User: How does this starting minibinder sit on its target, a DUF3253 domain-containing protein from Hyphomicrobiales?

Target: MTSAAEIEAQMRQRLLGLDEGRSIDPTELARALAGPDEKVWRRLMGPIRGTAIRLALAGDATILRKGKQADPNDFKGVYRIGRPSEAVE

Starting design: SSLTEEQREEIIAIILREVPPYIRKVLAEDEVSEKEMELLAAEAGYEAVMKHVSFPLSEEQENQMIDIVDEYAARLVKEAFAQ

Predicted structure:
């Protein structure tokens, strides 16, 4: 049973280990959490998206579409989860 | 380089072949909102193209393919929920 807290912990762990220029595939995260059975892991896709948005709004991640930052409050379609943007001083 | 017309047609064909049966399967098995189904359909369309496309996609071509997947997944889901 995969909880929202477990999703967030795994997402944060992967972000910390993420090489520069890389991103997290939400489907790969879902499979890692729930195993290879599509019927099982697909149910995590909504919760994963919600967690990604929440972290992005907190400044702890970015929503990426086609390699560019997207608005966490207003995006659709295929996306990736990236490292937080660094503010210019 | 950009997708050729033939490459674009192949990608669309994969989406139209693979995504509608997936939408029907999910809706038969689960209660999902239209927004949740759109998310799932877009991801399924992307995976279907990556699995079945007959040529390697460059970064530029993959970005173009993502635009196609997003468009057709949204359309197919909207049609499924309109019925």
């Amino acid at each position: 049973m995969t909880s929202a807290a477990e999703i967030e912990a795994q997402m944060r762990q992967r972000l910390l280990g993420l090489d520069e220029g890389r991103s997290i595939d939400p489907t790969e995260l879902a499979r890692a959490l729930a195993g290879p059975d599509e019927k099982v892991w697909r149910r995590l896709m909504g919760p994963i998206r919600g967690t990604a948005i929440r972290l992005a709004l907190a400044g702890d991640a970015t929503i990426l579409r086609k390699g560019k930052q997207a608005d966490p409050n207003d995006f659709k379609g295929v996306y990736r989860i990236g490292r937080p943007s660094e503010a210019v001083e | 380089s950009s997708l050729t017309e033939e490459q674009r047609e192949e990608i669309i064909a994969i989406i139209l072949r693979e995504v509608p049966p997936y939408i029907r399967k999910v809706l038969a098995e689960d209660e999902v909102s239209e927004k949740e189904m759109e998310l799932l359909a877009a991801e399924a369309g992307y995976e279907a193209v990556m699995k079945h496309v007959s040529f390697p996609l460059s970064e530029e071509q993959e970005n173009q393919m993502i635009d196609i997947v997003d468009e057709y997944a949204a359309r197919l889901v909207k049609e499924a929920f309109a019925q």

Expert: All structures and binding effects described here are computed, not measured. The binder's three helices meet a largely basic surface. Its Val26, Leu39 and Leu40 cover a patch formed by target Arg42, Met45 and Arg49, while its Tyr46 and Ile66 rest on target Val78. Around them, binder acids pair with target arginines and a lysine. Each mutation alters the template, meaning the best binder so far.

User: Binder Glu47 pairs with target Arg31 near target Asp25, and binder Asp70 holds target Arg65, Gly77 and the Val78 backbone. Can Glu47Lys/Asp70Val out-bind the template?

Expert: No, it ties in the prediction, so the template stays. The binder sits differently, with Lys47 making no lasting contact and Val70 against target Arg42. The new arrangement may offset the lost salt bridges.

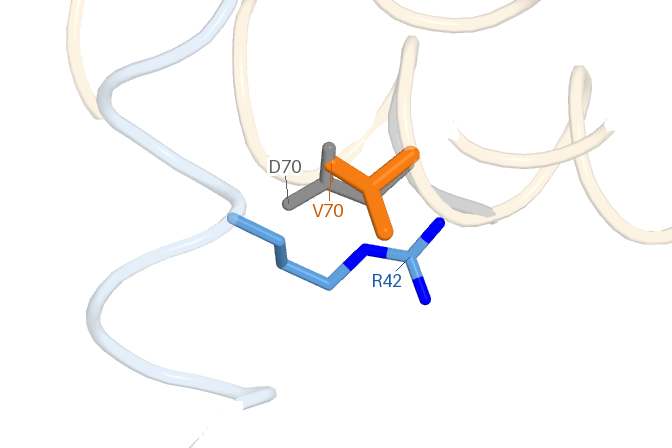
Asp70Val by target Arg42, old binder overlaid on the new pose, with the old side chain gray, the new orange and target residues blue. Here and below, any dashes link polar atoms that lie close in one sampled model; the text goes by what most predictions agree on, which may be fewer bonds.

User: Binder Val26 leans on target Arg42, and binder Glu47 bridges to target Arg31. Is binding lost with Val26Gln/Glu47Asn?

Expert: Yes, predicted binding declines. No reliable pose emerges, but losing a nonpolar contact, a charge pair or both could be responsible.

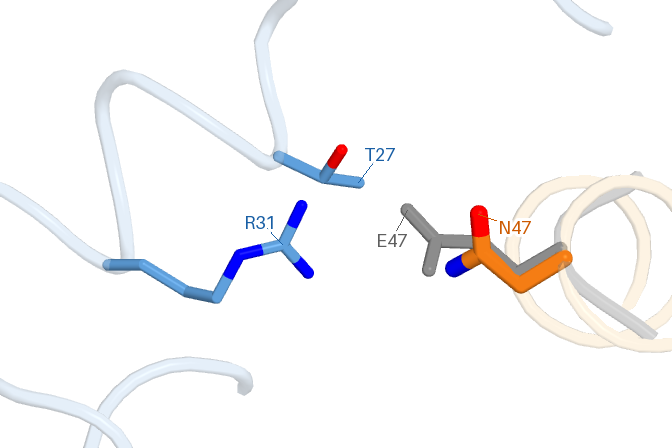
Glu47Asn overlaid on the earlier pose, by target Thr27 and Arg31.

User: Binder Asp67, in helix 3, forms a salt bridge with target Lys66. How does Asp67Glu compare with the template?

Expert: It is predicted to bind worse, and its placement is uncertain. The charge is unchanged, so the extra length probably suits this pairing poorly.

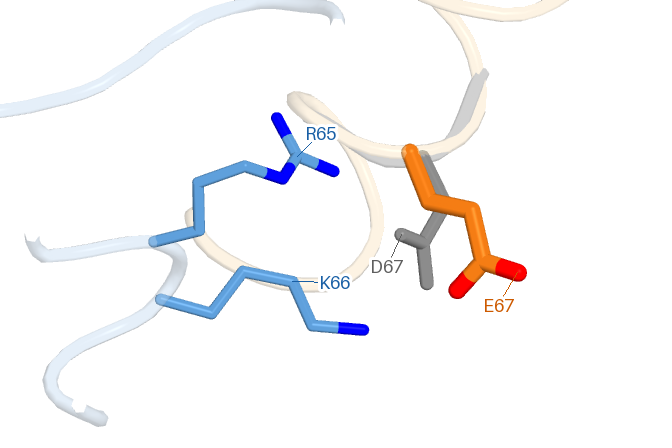
Asp67Glu overlaid on the earlier pose, by target Arg65 and Lys66.

User: Binder Glu18 has no regular target partner, and binder Glu38 grazes target Lys76. Does Glu18Asp/Glu38Phe help or hurt?

Expert: It helps predicted binding and becomes the template. Asp18 stays uninvolved, while Phe38, in helix 2, lies against target Lys76 and Gly77. A ring plausibly suits the exposed backbone at glycine, though this variant cannot separate the two mutations.

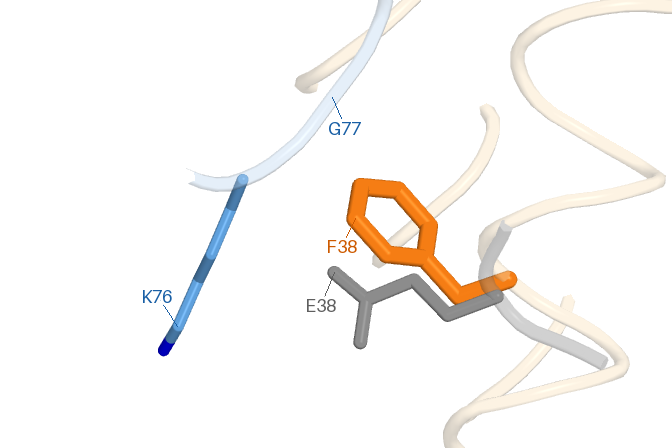
Glu38Phe beside target Lys76 and Gly77.

User: Binder Glu59, in helix 3, makes no consistent target contact. Can you tell me whether Glu59Ser damages the interface?

Expert: Yes, binding is predicted to suffer greatly, with no dependable pose. The contacts do not explain why.

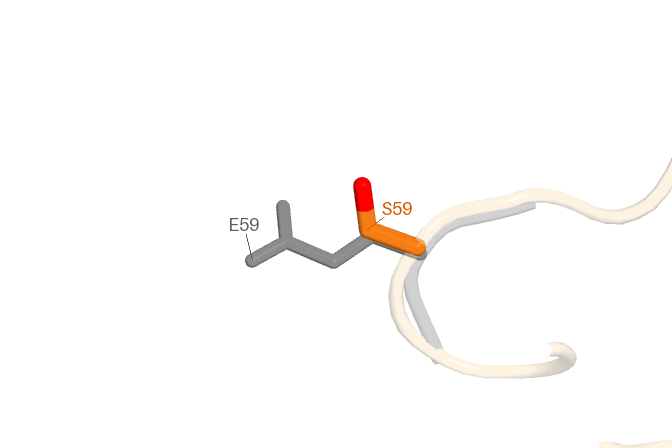
Glu59Ser overlaid on the earlier pose, with no target residue close enough to draw.

User: Binder Glu29 touches target Lys39 and pairs with target Arg42, while binder Leu39 covers target Met45 and Arg49. Can Glu29Asp/Leu39Tyr beat the template?

Expert: No, its predicted binding falls short. The binder shifts, leaving Asp29 unpartnered and Tyr39 against target Arg42 and hydrogen-bonded to target Glu38. A shorter acid and a bulkier ring may fit the original arrangement poorly.

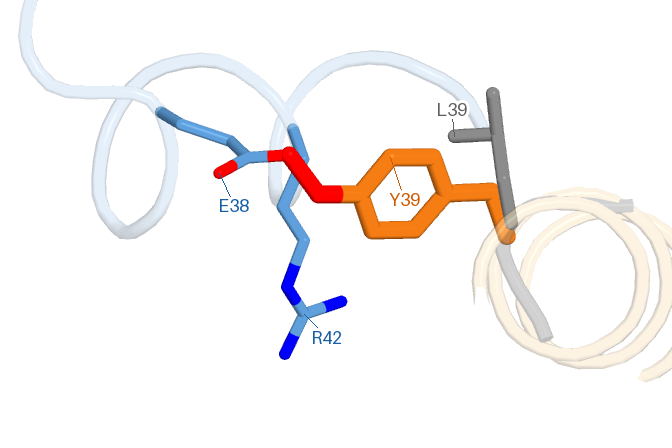
Leu39Tyr by target Glu38 and Arg42, old binder overlaid on the new pose.

User: Starting from those same contacts, is binding lost with Glu29Asp/Leu39Val?

Expert: Yes, computed binding declines sharply, and the pose is unresolved. Both side chains shorten and may no longer reach their partners, but neither can be blamed alone.

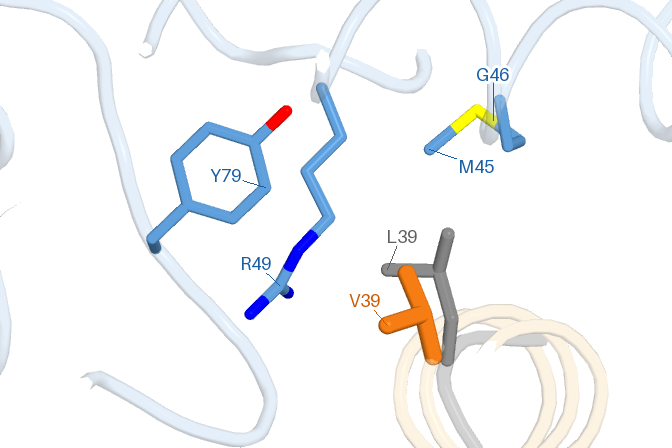
Leu39Val among target Met45, Gly46, Arg49 and Tyr79.

User: Binder Glu29 pairs with target Arg42, and binder Glu43 lies on target Met45 near target Asp25. How does Glu29Arg/Glu43Lys compare?

Expert: It is predicted to bind far worse than the template, with no trustworthy placement. Arg29 probably repels target Arg42, which could mask any benefit of Lys43 near the target's aspartate.

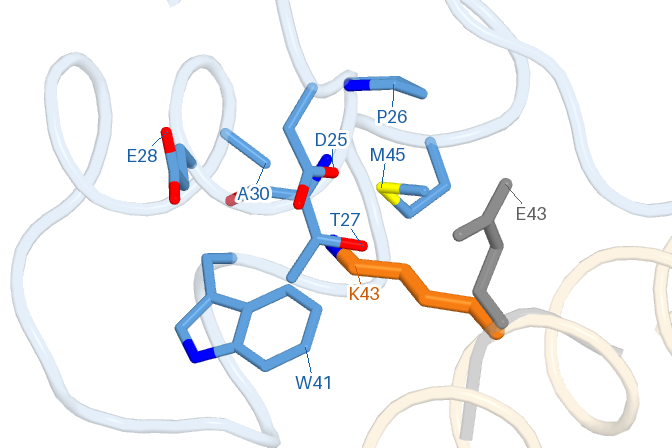
Glu43Lys overlaid on the earlier pose, near target Asp25, Pro26 and Met45.

User: Binder Val26 and Leu40 both touch target Arg42, and the leucine also meets target Met45. Does Val26Lys/Leu40Arg help or hurt?

Expert: It hurts predicted binding badly. The pose is uncertain, but two positive charges beside an arginine likely replace packing with repulsion.

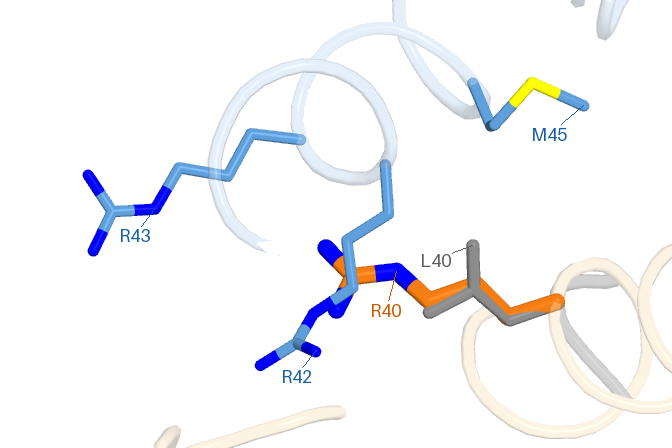
Leu40Arg overlaid on the earlier pose, by target Arg42, Arg43 and Met45.

User: Binder Lys35, in helix 2, sits near target Arg49. Does Lys35Asp damage the interface?

Expert: No, it is predicted to benefit binding greatly, and it becomes the template. Asp35 only brushes target Lys76, so the gain likely comes from removing repulsion and complementing the basic surface. It comes even though binder Glu29 now lies near another acid, target Glu38.

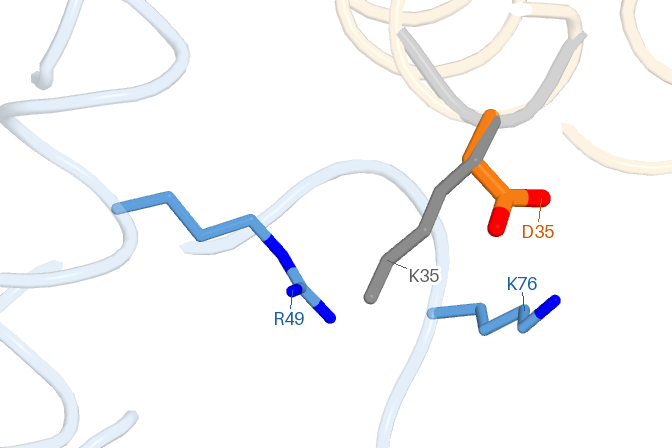
Lys35Asp with target Arg49 and Lys76.

User: Binder Tyr22, in helix 1, rests on target Glu38 and hydrogen-bonds to it. Can Tyr22Arg out-bind the template?

Expert: No, it falls short in the prediction. Arg22 still touches that glutamate and forms a salt bridge, but a flexible, charged side chain may be a poor substitute for a ring on this basic target.

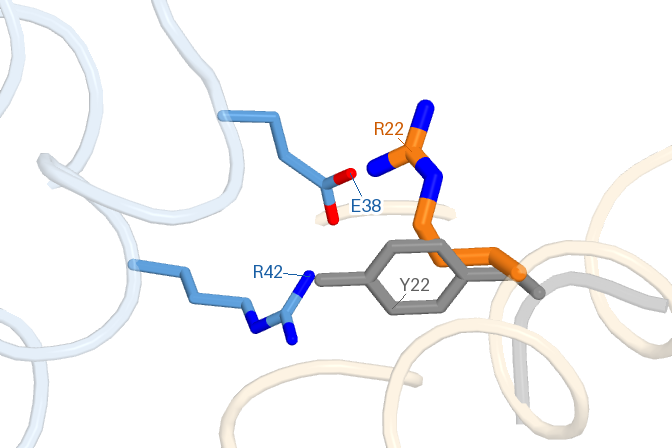
Tyr22Arg with target Glu38 and Arg42.

User: Binder Leu39 covers target Met45 and Arg49, and binder Ala42 just reaches target Val78. Is binding lost with Leu39Tyr/Ala42Phe?

Expert: Yes, modelled binding drops steeply, without a clear pose. Two large rings may crowd this face of helix 2.

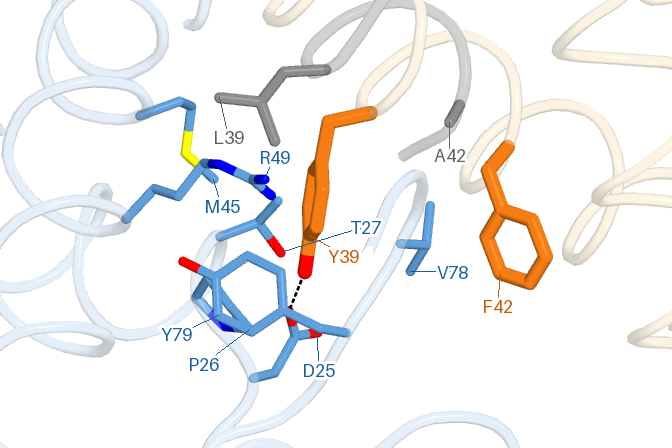
Leu39Tyr/Ala42Phe near target Met45, Arg49, Val78 and Tyr79.

User: Binder Phe38 lies against target Lys76 and Gly77. Following Phe38Gln, how does binding compare?

Expert: It is predicted to be far worse. Gln38 holds no lasting contact, and binder Ile66 loses target Val78. This single mutation suggests that the ring anchors the binder on that target loop.

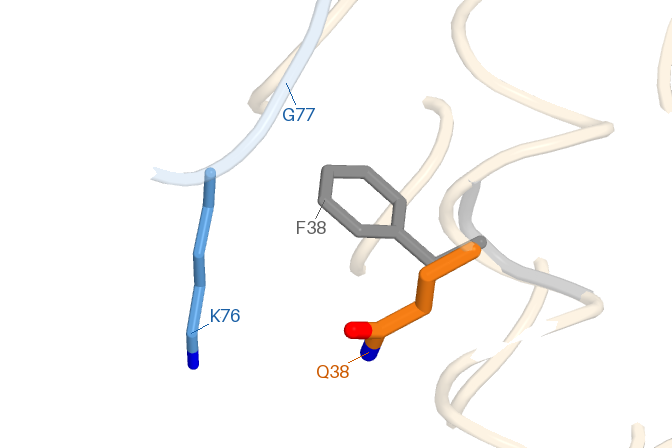
Phe38Gln beside target Lys76 and Gly77.

User: Binder Lys25 pairs with target Glu38 near target Arg42, and binder Leu40 touches target Arg42 and Met45. Does Lys25Met/Leu40Trp help or hurt?

Expert: It hurts predicted binding severely, leaving no reliable placement. The lost salt bridge, tryptophan's bulk or both may be responsible.

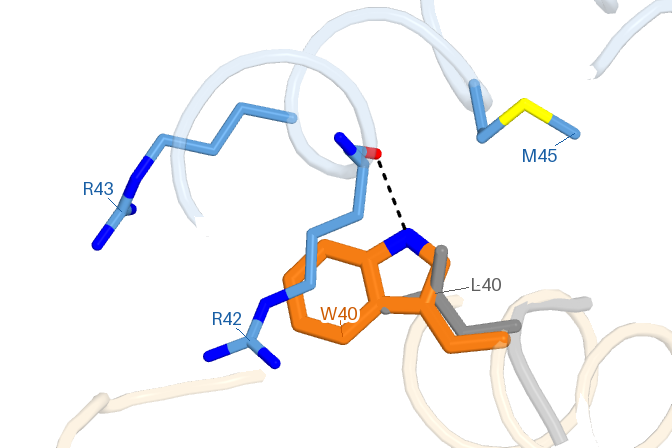
Leu40Trp by target Arg42, Arg43 and Met45.

User: Binder Asp70 pairs with target Arg65, touches target Gly77 and hydrogen-bonds to the target's Val78 backbone. Would Asp70Ile damage the interface?

Expert: Yes, binding is expected to suffer greatly. The binder repositions, putting Ile70 on target Arg42, as happened with valine. The aspartate's polar contacts probably hold the original pose. The valine variant's tie involved a second mutation and an earlier template.

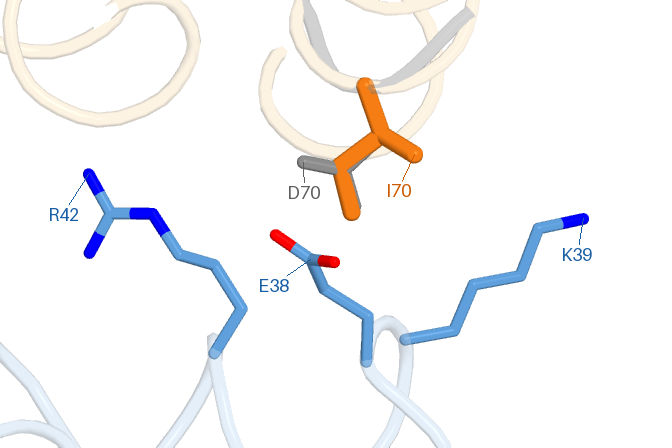
Asp70Ile by target Glu38, Lys39 and Arg42, old binder overlaid on the new pose.

User: Binder Ala13 has no regular target contact, and binder Glu43 now pairs with target Arg80 while still near target Asp25. Can Ala13Arg/Glu43His out-bind the template?

Expert: Yes, it is predicted to, and both mutations carry forward. Arg13 finds no stable partner, while His43 nestles against target Pro26, Met45, Val78 and Tyr79. A mostly neutral ring plausibly adds packing and relieves repulsion, though neither mutation is tested alone.

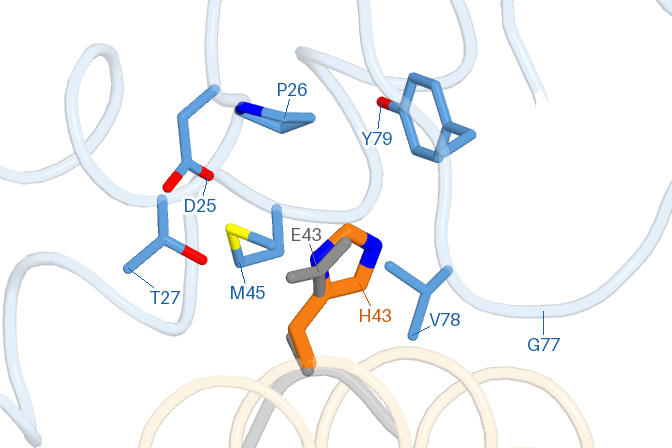
Glu43His among target Asp25, Pro26, Met45, Val78 and Tyr79.

User: Binder Tyr22 still touches and hydrogen-bonds to target Glu38. Is binding lost with Tyr22Phe?

Expert: No, predicted binding is preserved, and the template stays. Phe22 keeps the packing without the hydrogen bond, and binder Glu29 no longer sits close to target Glu38. Together with the arginine variant, this suggests that the ring matters more than the hydroxyl.

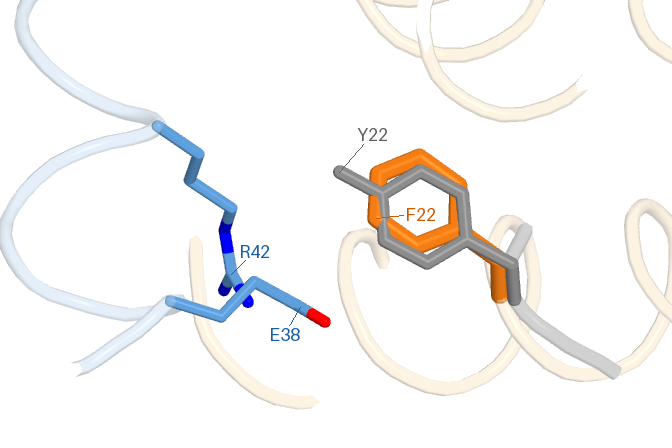
Tyr22Phe with target Glu38 and Arg42.

User: Which design comes out best, and what does this target want?

Expert: The best carries Ala13Arg/Glu18Asp/Lys35Asp/Glu38Phe/Glu43His and is predicted to bind far better than the start.

Final design: SSLTEEQREEIIRIILRDVPPYIRKVLAEDEVSEDEMFLLAAHAGYEAVMKHVSFPLSEEQENQMIDIVDEYAARLVKEAFAQ

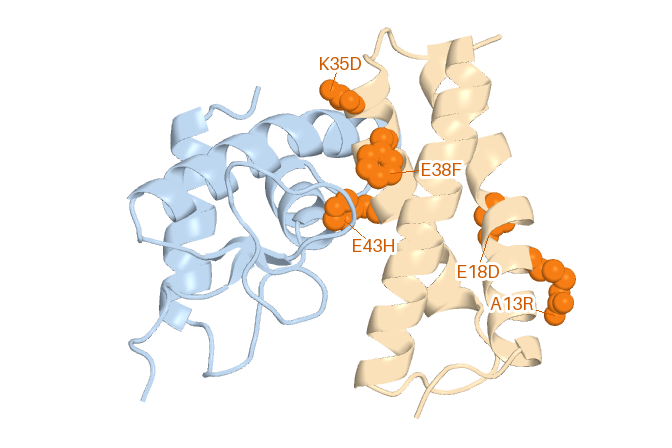
The final complex, target pale blue and binder pale orange, with side chains that differ from the start as orange spheres.

The predictions favor snug packing bordered by acids that complement the target's positive charge. Single mutations give the clearest support to binder Phe38 on target Lys76 and Gly77, aspartate over lysine at binder position 35, and an aromatic ring at binder position 22. They also favor binder Asp67 and Asp70 facing target Lys66 and Arg65.

Paired mutations, with less certainty, favor binder His43 against target Pro26, Met45, Val78 and Tyr79. They also support keeping the binder's aliphatic Val26, Leu39 and Leu40, its small Ala42, and the salt bridges of its Lys25, Glu29 and Glu47.

The predictions argue against adding positive charge near target Arg42 or Arg49, putting large rings at binder positions 39, 40 and 42, or changing the length of a paired acid. Even a residue without a target partner, such as binder Glu59, may not be safe to replace.